User: The target is thymidine kinase.

Target sequence: MFLENTVNHKEQFGWIEVICGSMFSGKTEELIRRLKRAQFAKQKVEIFKPSVDIRYNEDMVVSHDANEIRSTPVPAAANIPILADGCDVVGIDEAQFFDDEIVRVCNDLANKGIRVIVAGLDMDFKGNPFGPMPNLMATAEYVTKVHAICTRTGNLAQFSYRKAASDALVLLGETENYEPLSRAAYYKAMRSEKSQSTNTNKMEQLDFNSEDSNA

Starting minibinder sequence: MSFVQAILFQFKFLAKKFKDPELKKKVEEKIKEWESISDENLDEAIEVFIEILQLDAQQENVTGSELMYRDYLKQQLKELARRRREKRKQ

Structure prediction before any mutation:
Amino acid sequence: MFLENTVNHKEQFGWIEVICGSMFSGKTEELIRRLKRAQFAKQKVEIFKPSVDIRYNEDMVVSHDANEIRSTPVPAAANIPILADGCDVVGIDEAQFFDDEIVRVCNDLANKGIRVIVAGLDMDFKGNPFGPMPNLMATAEYVTKVHAICTRTGNLAQFSYRKAASDALVLLGETENYEPLSRAAYYKAMRSEKSQSTNTNKMEQLDFNSEDSNA
Amino acid sequence: MSFVQAILFQFKFLAKKFKDPELKKKVEEKIKEWESISDENLDEAIEVFIEILQLDAQQENVTGSELMYRDYLKQQLKELARRRREKRKQ
Repeated sequence: MFLENTVNHKEQFGWIEVICGSMFSGKTEELIRRLKRAQFAKQKVEIFKPSVDIRYNEDMVVSHDANEIRSTPVPAAANIPILADGCDVVGIDEAQFFDDEIVRVCNDLANKGIRVIVAGLDMDFKGNPFGPMPNLMATAEYVTKVHAICTRTGNLAQFSYRKAASDALVLLGETENYEPLSRAAYYKAMRSEKSQSTNTNKMEQLDFNSEDSNA
Repeated sequence: MSFVQAILFQFKFLAKKFKDPELKKKVEEKIKEWESISDENLDEAIEVFIEILQLDAQQENVTGSELMYRDYLKQQLKELARRRREKRKQ
């Protein structure tokens, strides 16, 4: 805790913190934890997320322990500076789904004295870098990689494995299922799936009306 | 912000990544249809959303990030369908 804000009070700059990792690693919970501590310290906090979250309570980011912070869905990274005016701390969730301007926006906010905390997936399910996340991790002062537990081995997991479900859009039932895997389990699963990839991927009809067909 | 406006920007982001010019033209036409939909017309919204995702599914050589984005949009579609079912039961 020594010297957190001590070098030059009148030229205070912020910084960028990145919380990255696979699906199921607890990134959002860690983001909320840091933001709650800032609120306890009486700082003004806002959380932003991309506009694809349309659940009924889309103004809320809800942790599993029932602690809630209101979040603001935004359509583009450029909307954040307008809405973040006067904030001491800005949280950004699901950053992998923002456009590339999110990197510039985070730097601009930090240069204005704002603490920026970003959560997002560092890799897609094929193990490649996800959107703006590599550049966010490069420019941030702090990077924390959080891990899930591999569902197949119990070891630490860093991969988001997408099961070989169909790409069908209009099927009744299962959507794509993800599971967190360790390196060993992940590459074993990827090899096994490629050996079995002779199956036809058909467009299957998703039955959106099966529960509504009681006319 | 209405859910139609919220999703519109995500559809425009999706369309920027379309590689096939004919598919891109088709999806852009569907996005114009989306833009005109009333928030109260969940039937039309779901129908157009499905058509946009069907066009995306015809793309070849998609990246892992693009597939995860599609999966995320599918979750939004399922939430719209759930919302329509609840509204009909009111």

Advisor: All structures and binding effects discussed here are inferred by computation, not observed in experiments.

User: The first candidate puts glutamate in place of the binder's Asp71 and glutamine in place of Arg84. Asp71 forms a salt bridge with target Arg162 and hydrogen-bonds to Tyr178, close to the like-charged Glu176. Arg84 has no stable target contact. What happens?

Advisor: Predicted binding is essentially unchanged, so the starting design remains the baseline. The binder shifts, but Glu71 keeps the salt bridge and hydrogen bond, suggesting that either acidic side chain can serve here.

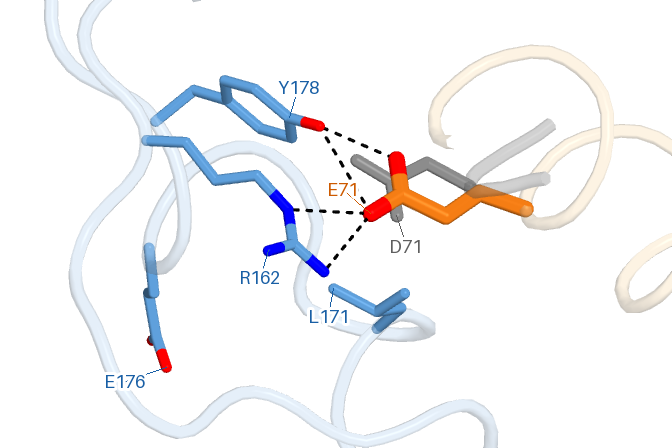
Glutamate in place of Asp71 near target Arg162, Glu176 and Tyr178, with the old side chain gray, the new one orange and target residues blue. Only one of the repeated predictions is pictured each time, with dashes for its possible hydrogen bonds; some don't hold up in repeat predictions, and the text doesn't count them.

User: What about asparagine in place of binder Phe3, which grazes target Ile54, and leucine in place of Arg85, which has no lasting contact?

Advisor: The calculation is about neutral, and neither is kept. Asn3 rests against target Ile54 in a shifted pose, apparently to little effect, while Leu85 does not engage the target.

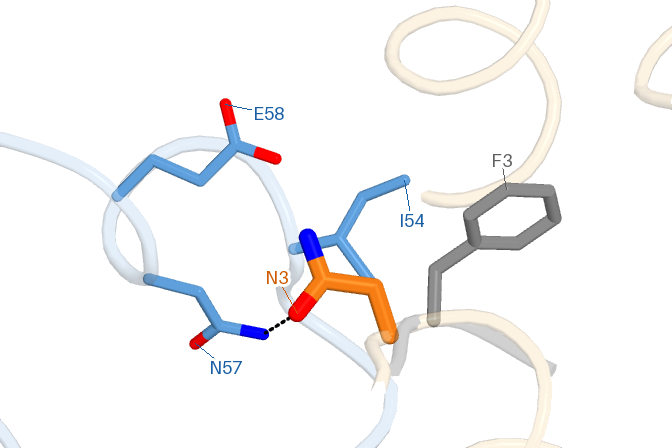
Asparagine in place of Phe3, near target Ile54, Asn57 and Glu58.

User: Next are glycine in place of Ser65 and lysine in place of Tyr72, in the binder's fourth helix. Ser65 hydrogen-bonds to target Asp124 through backbone and side chain and touches Phe130. Tyr72 lies against target Val52 and Phe97.

Advisor: This pair is expected to help, and it joins the baseline. Lys72 keeps the tyrosine's contacts and adds a salt bridge to target Asp53. Gly65 retains only the backbone bond to Asp124, but binder Gly64 now makes one too. Lysine plausibly suits a greasy patch bordered by an acid, and glycine may let the helix approach more closely, though their contributions cannot be separated.

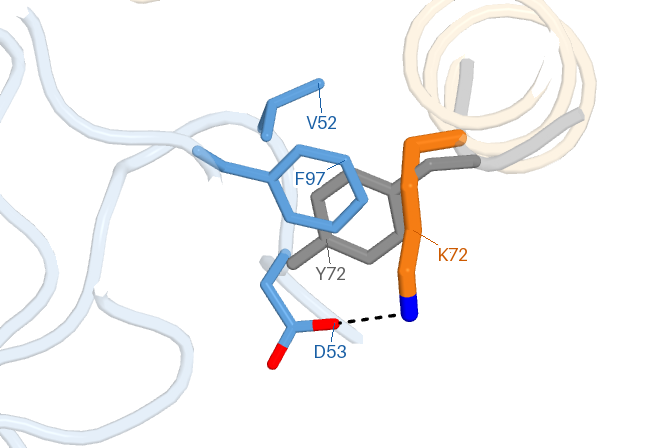
Lysine in place of Tyr72, with target Val52, Asp53 and Phe97.

User: How about glutamate in place of Arg85 and isoleucine in place of Glu86? Both sit late in that helix, without stable target contacts.

Advisor: Predicted binding is improved, and both are carried forward. Neither new residue holds onto the target, and the binder loses contacts with target Leu172 and Phe208, so the contacts do not explain the gain.

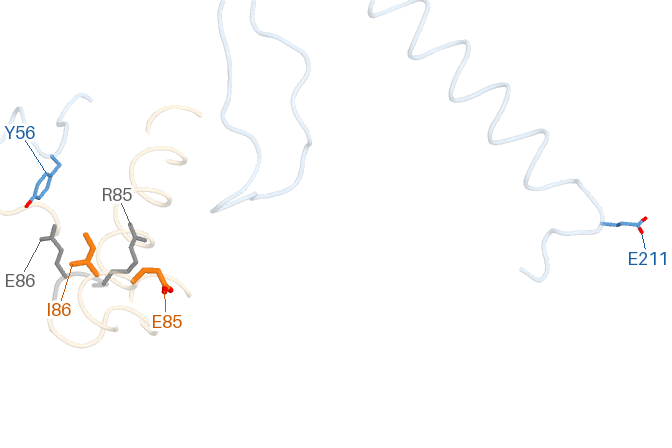
Glutamate and isoleucine in place of Arg85 and Glu86, with target Tyr56 and Glu211.

User: Consider arginine in place of binder Gln10 and methionine in place of Leu67. Gln10, in the first helix, touches target Ser51 and Val52 and hydrogen-bonds to the Ser51 backbone. Leu67 meets target Phe125.

Advisor: The calculation disfavors this candidate, and the baseline stands. Met67 still meets Phe125, but Arg10 keeps only the Val52 contact. The lost hydrogen bond is a plausible cause, although the methionine may contribute.

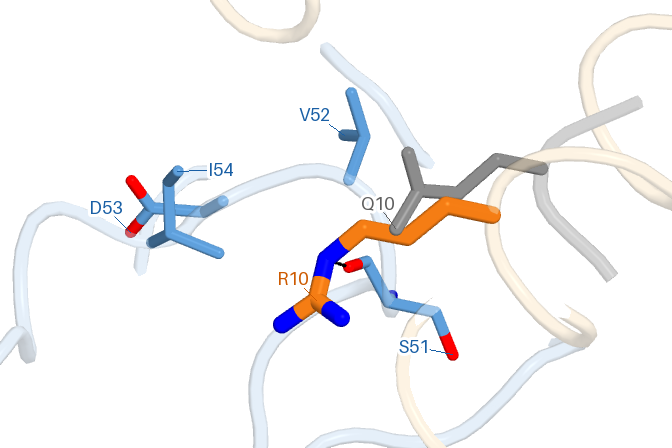
Arginine in place of Gln10, beside target Ser51, Val52, Asp53 and Ile54.

User: What of tryptophan in place of binder Gly64, whose backbone bonds to target Asp124, with glutamine in place of Leu67, the neighbor of target Phe125?

Advisor: Predicted binding is greatly reduced, and both are dropped. The binder cannot be placed reliably, so its new contacts are unknown. Tryptophan may crowd a close backbone approach, and polar glutamine may be a poorer partner for the aromatic ring.

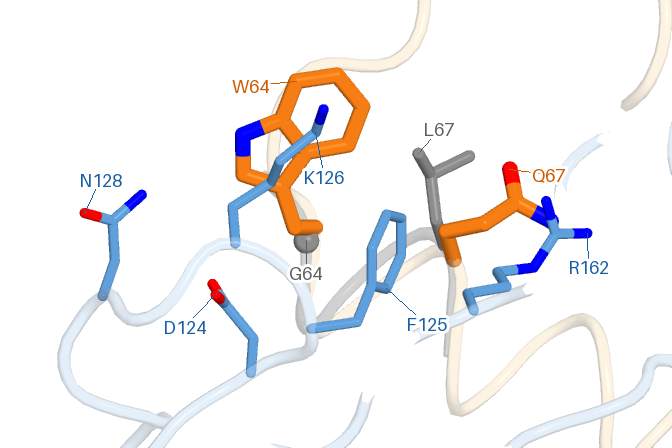
Tryptophan and glutamine in place of Gly64 and Leu67, near target Asp124, Phe125 and Lys126.

User: Another candidate has tryptophan in place of binder Phe9 and histidine in place of Tyr69. Phe9 rests on target Pro75, and Tyr69 on target Val52 and Phe97.

Advisor: Together they are expected to hurt, so the baseline stays. Both new rings keep the same partners, while elsewhere the binder gains contacts with target Met23 and Tyr178 and loses others with Phe98 and Leu169. That exchange offers no clear explanation, and neither substitution can be singled out.

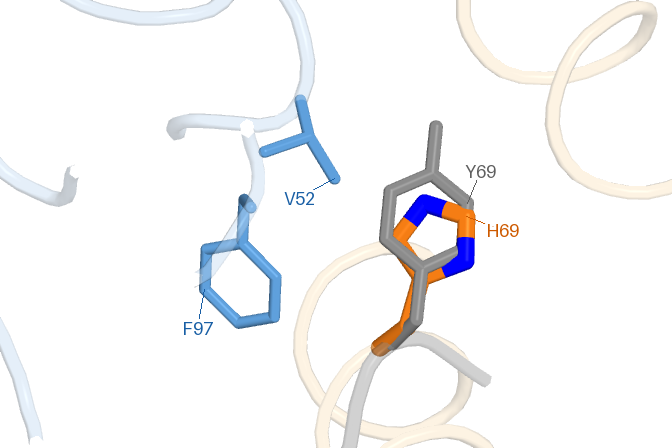
Histidine in place of Tyr69, with target Val52 and Phe97.

User: And tryptophan in place of Ile46 alone? It lies in the binder's third helix, with no persistent target contact.

Advisor: It is strongly disfavored by the calculation and is not kept. Trp46 finds no steady partner either, the pose moves, and binder Lys74 leaves target Leu169. The bulky ring may disturb how the binder's own helices fit together.

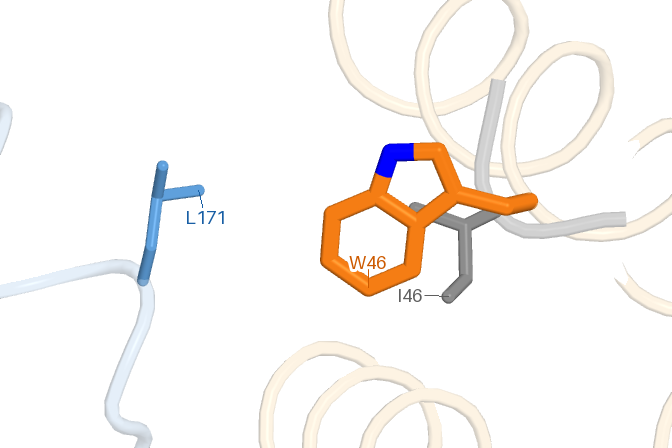
Tryptophan in place of Ile46, with target Leu171.

User: What does lysine in place of binder Glu79 do? The glutamate only brushes target Tyr56.

Advisor: Predicted binding is reduced, so Glu79 stays. Lys79 sits near target Arg55, and the binder shifts, losing contacts with target Phe97 and Phe98 while gaining others. Repulsion between the positive charges is a likely reason.

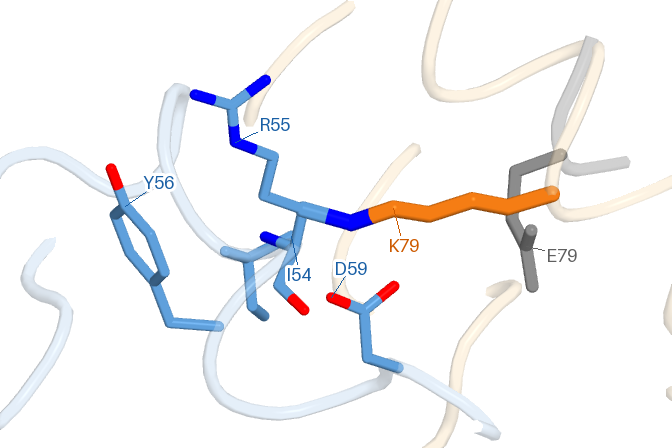
Lysine in place of Glu79, near target Ile54, Arg55, Tyr56 and Asp59.

User: Suppose the only substitution is alanine in place of binder Gly64, which has that backbone bond to target Asp124.

Advisor: This is expected to hurt greatly, and glycine is retained. Ala64 touches target Asp124, Phe125 and Lys126, but the pose shifts and binder positions 64 and 65 both lose their backbone bonds to Asp124. Even a methyl group seems too much for this close approach, which fits the earlier result with tryptophan.

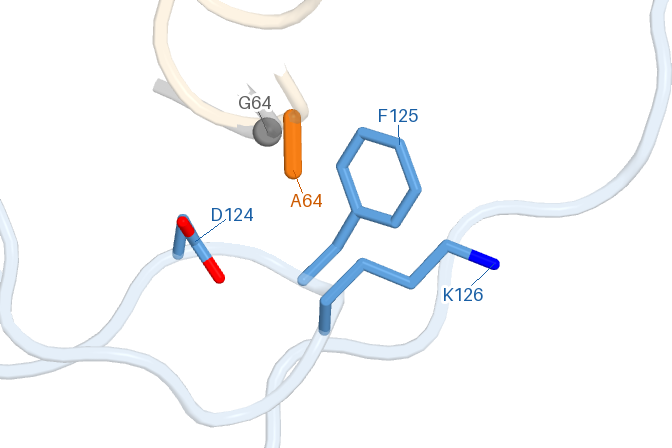
Alanine in place of Gly64, beside target Asp124, Phe125 and Lys126.

User: What if alanine in place of Gly64 comes with glutamate in place of binder Phe13, which lies against target Phe98 and Asp99?

Advisor: The pair is heavily disfavored and discarded, with no dependable bound arrangement emerging. Glutamate might be repelled by Asp99, but alanine alone already brings a large predicted loss, so the glutamate's own effect is unclear.

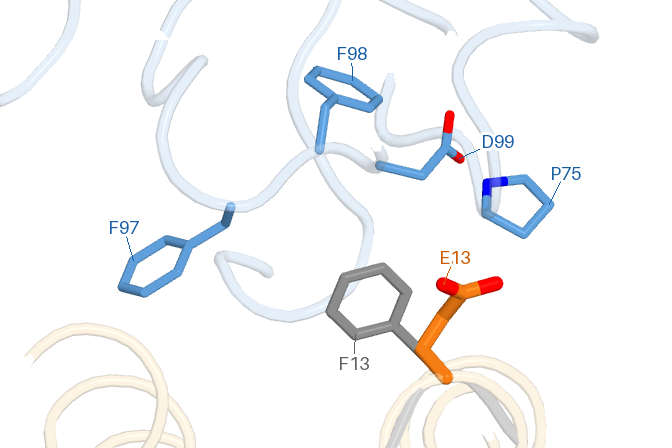
Glutamate in place of Phe13, overlaid on the baseline's pose, with target Pro75, Phe97, Phe98 and Asp99.

User: How does asparagine in place of binder Gln10 fare? The glutamine contacts target Ser51 and Val52 and bonds to the Ser51 backbone.

Advisor: Predicted binding is greatly improved, making this the baseline. Asn10 hydrogen-bonds to the backbones of both target residues and to the Ser51 side chain. Binder Met1 also settles against target Ser51, Pro73 and Val74. The amide, on a side chain one carbon shorter, appears better placed for this loop than either glutamine or the long arginine.

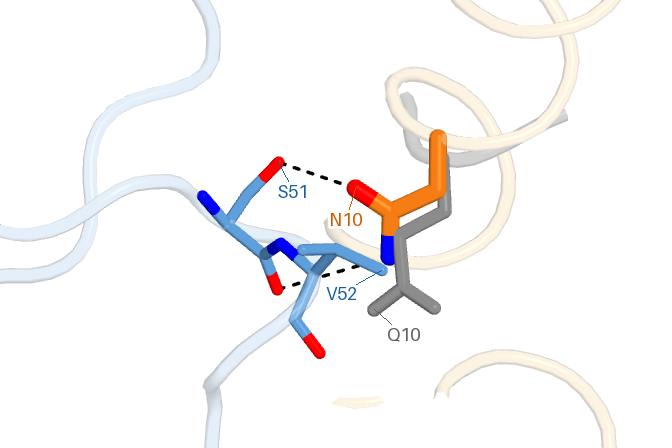
Asparagine in place of Gln10, with target Ser51 and Val52.

User: Now take glutamine in place of binder Asn10, with its bonds to that loop, and proline in place of Asp71, the partner of target Arg162 and Tyr178.

Advisor: The calculation strongly disfavors them, and the baseline holds. Gln10 bonds to Ser51 but not to the loop's backbone, Met1 loses its contacts, and Pro71 has no stable target partner. Undoing the asparagine is costly in itself. Proline may add to that by removing the salt bridge and straining the helix.

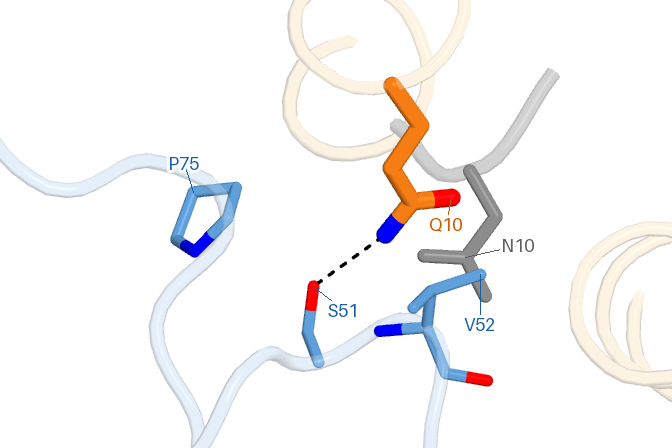
Glutamine in place of Asn10, near target Ser51, Val52 and Pro75.

User: And the same glutamine in place of Asn10, paired with glutamate in place of binder Ala57, a third-helix residue without steady target contact?

Advisor: Predicted binding is sharply reduced, so neither is adopted. Of its hydrogen bonds, position 10 keeps only that to the target's Ser51 backbone, and binder Met1 again disengages. Glu57 gains no partner. Losing asparagine could account for the result without any harm from glutamate.

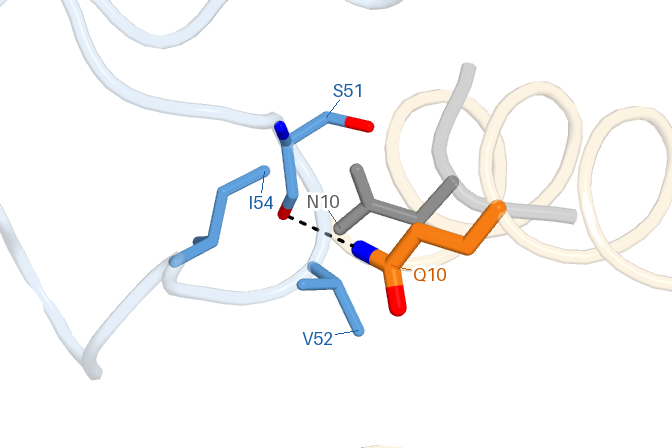
Glutamine in place of Asn10, with target Ser51, Val52 and Ile54.

User: What about leucine in place of binder Lys74 and glutamine in place of Arg83? Lys74 forms a salt bridge with target Glu176, near the like-charged Arg162. Arg83 pairs with target Asp59 and hydrogen-bonds to the Tyr56 backbone.

Advisor: They are expected to hurt substantially and are not kept. Leu74 touches target Leu171 and Gln83 touches Tyr56, but both salt bridges and the backbone bond disappear. The new packing probably cannot replace those polar interactions, though each substitution's share is unknown.

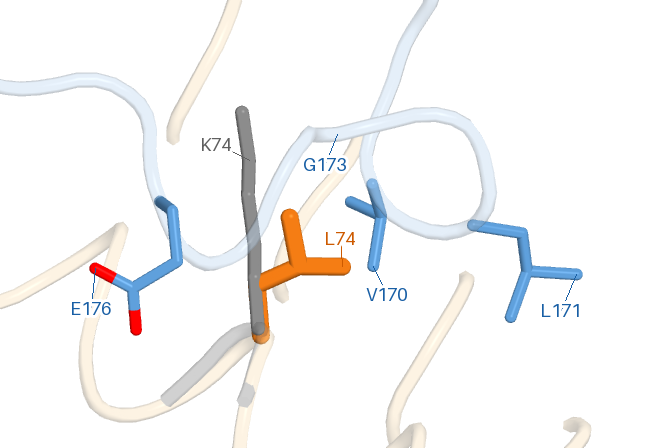
Leucine in place of Lys74, near target Val170, Leu171, Gly173 and Glu176.

User: Which design comes out best overall?

Advisor: It is the baseline carrying Asn10, Gly65, Lys72, Glu85 and Ile86. Its predicted binding is greatly improved over the start, and its interface is modelled with confidence.

Final sequence: MSFVQAILFNFKFLAKKFKDPELKKKVEEKIKEWESISDENLDEAIEVFIEILQLDAQQENVTGGELMYRDKLKQQLKELARRREIKRKQ

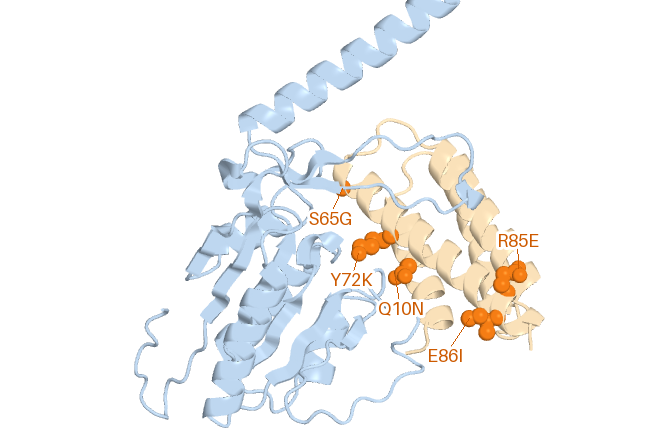
The whole final complex, with the target pale blue, the binder pale orange and side chains that differ from the start as orange spheres.

User: What does this target want from a binder?

Advisor: The predictions favor an interface carried by the binder's first and fourth helices. The clearest preferences are asparagine at position 10, bonding to target Ser51 and Val52, and glycine at 64, letting the backbone reach target Asp124. Gly65 and Lys72 are favored as a pair, with the lysine reaching target Asp53. So are Glu85 and Ile86, for no evident reason.

In the modelled complex, hydrophobic side chains supply the packing: binder Phe9 on target Pro75, Leu67 and Met68 on target Phe125, and Tyr69 on target Val52 and Phe97. Around them, the predictions favor keeping complementary charges, with an acid at binder position 71 facing target Arg162 and, judged together, bases at 74 and 83 facing target Glu176 and Asp59.

They argue against a side chain at binder position 64, longer residues at 10, tryptophan at 46, and a positive charge at 79 beside target Arg55.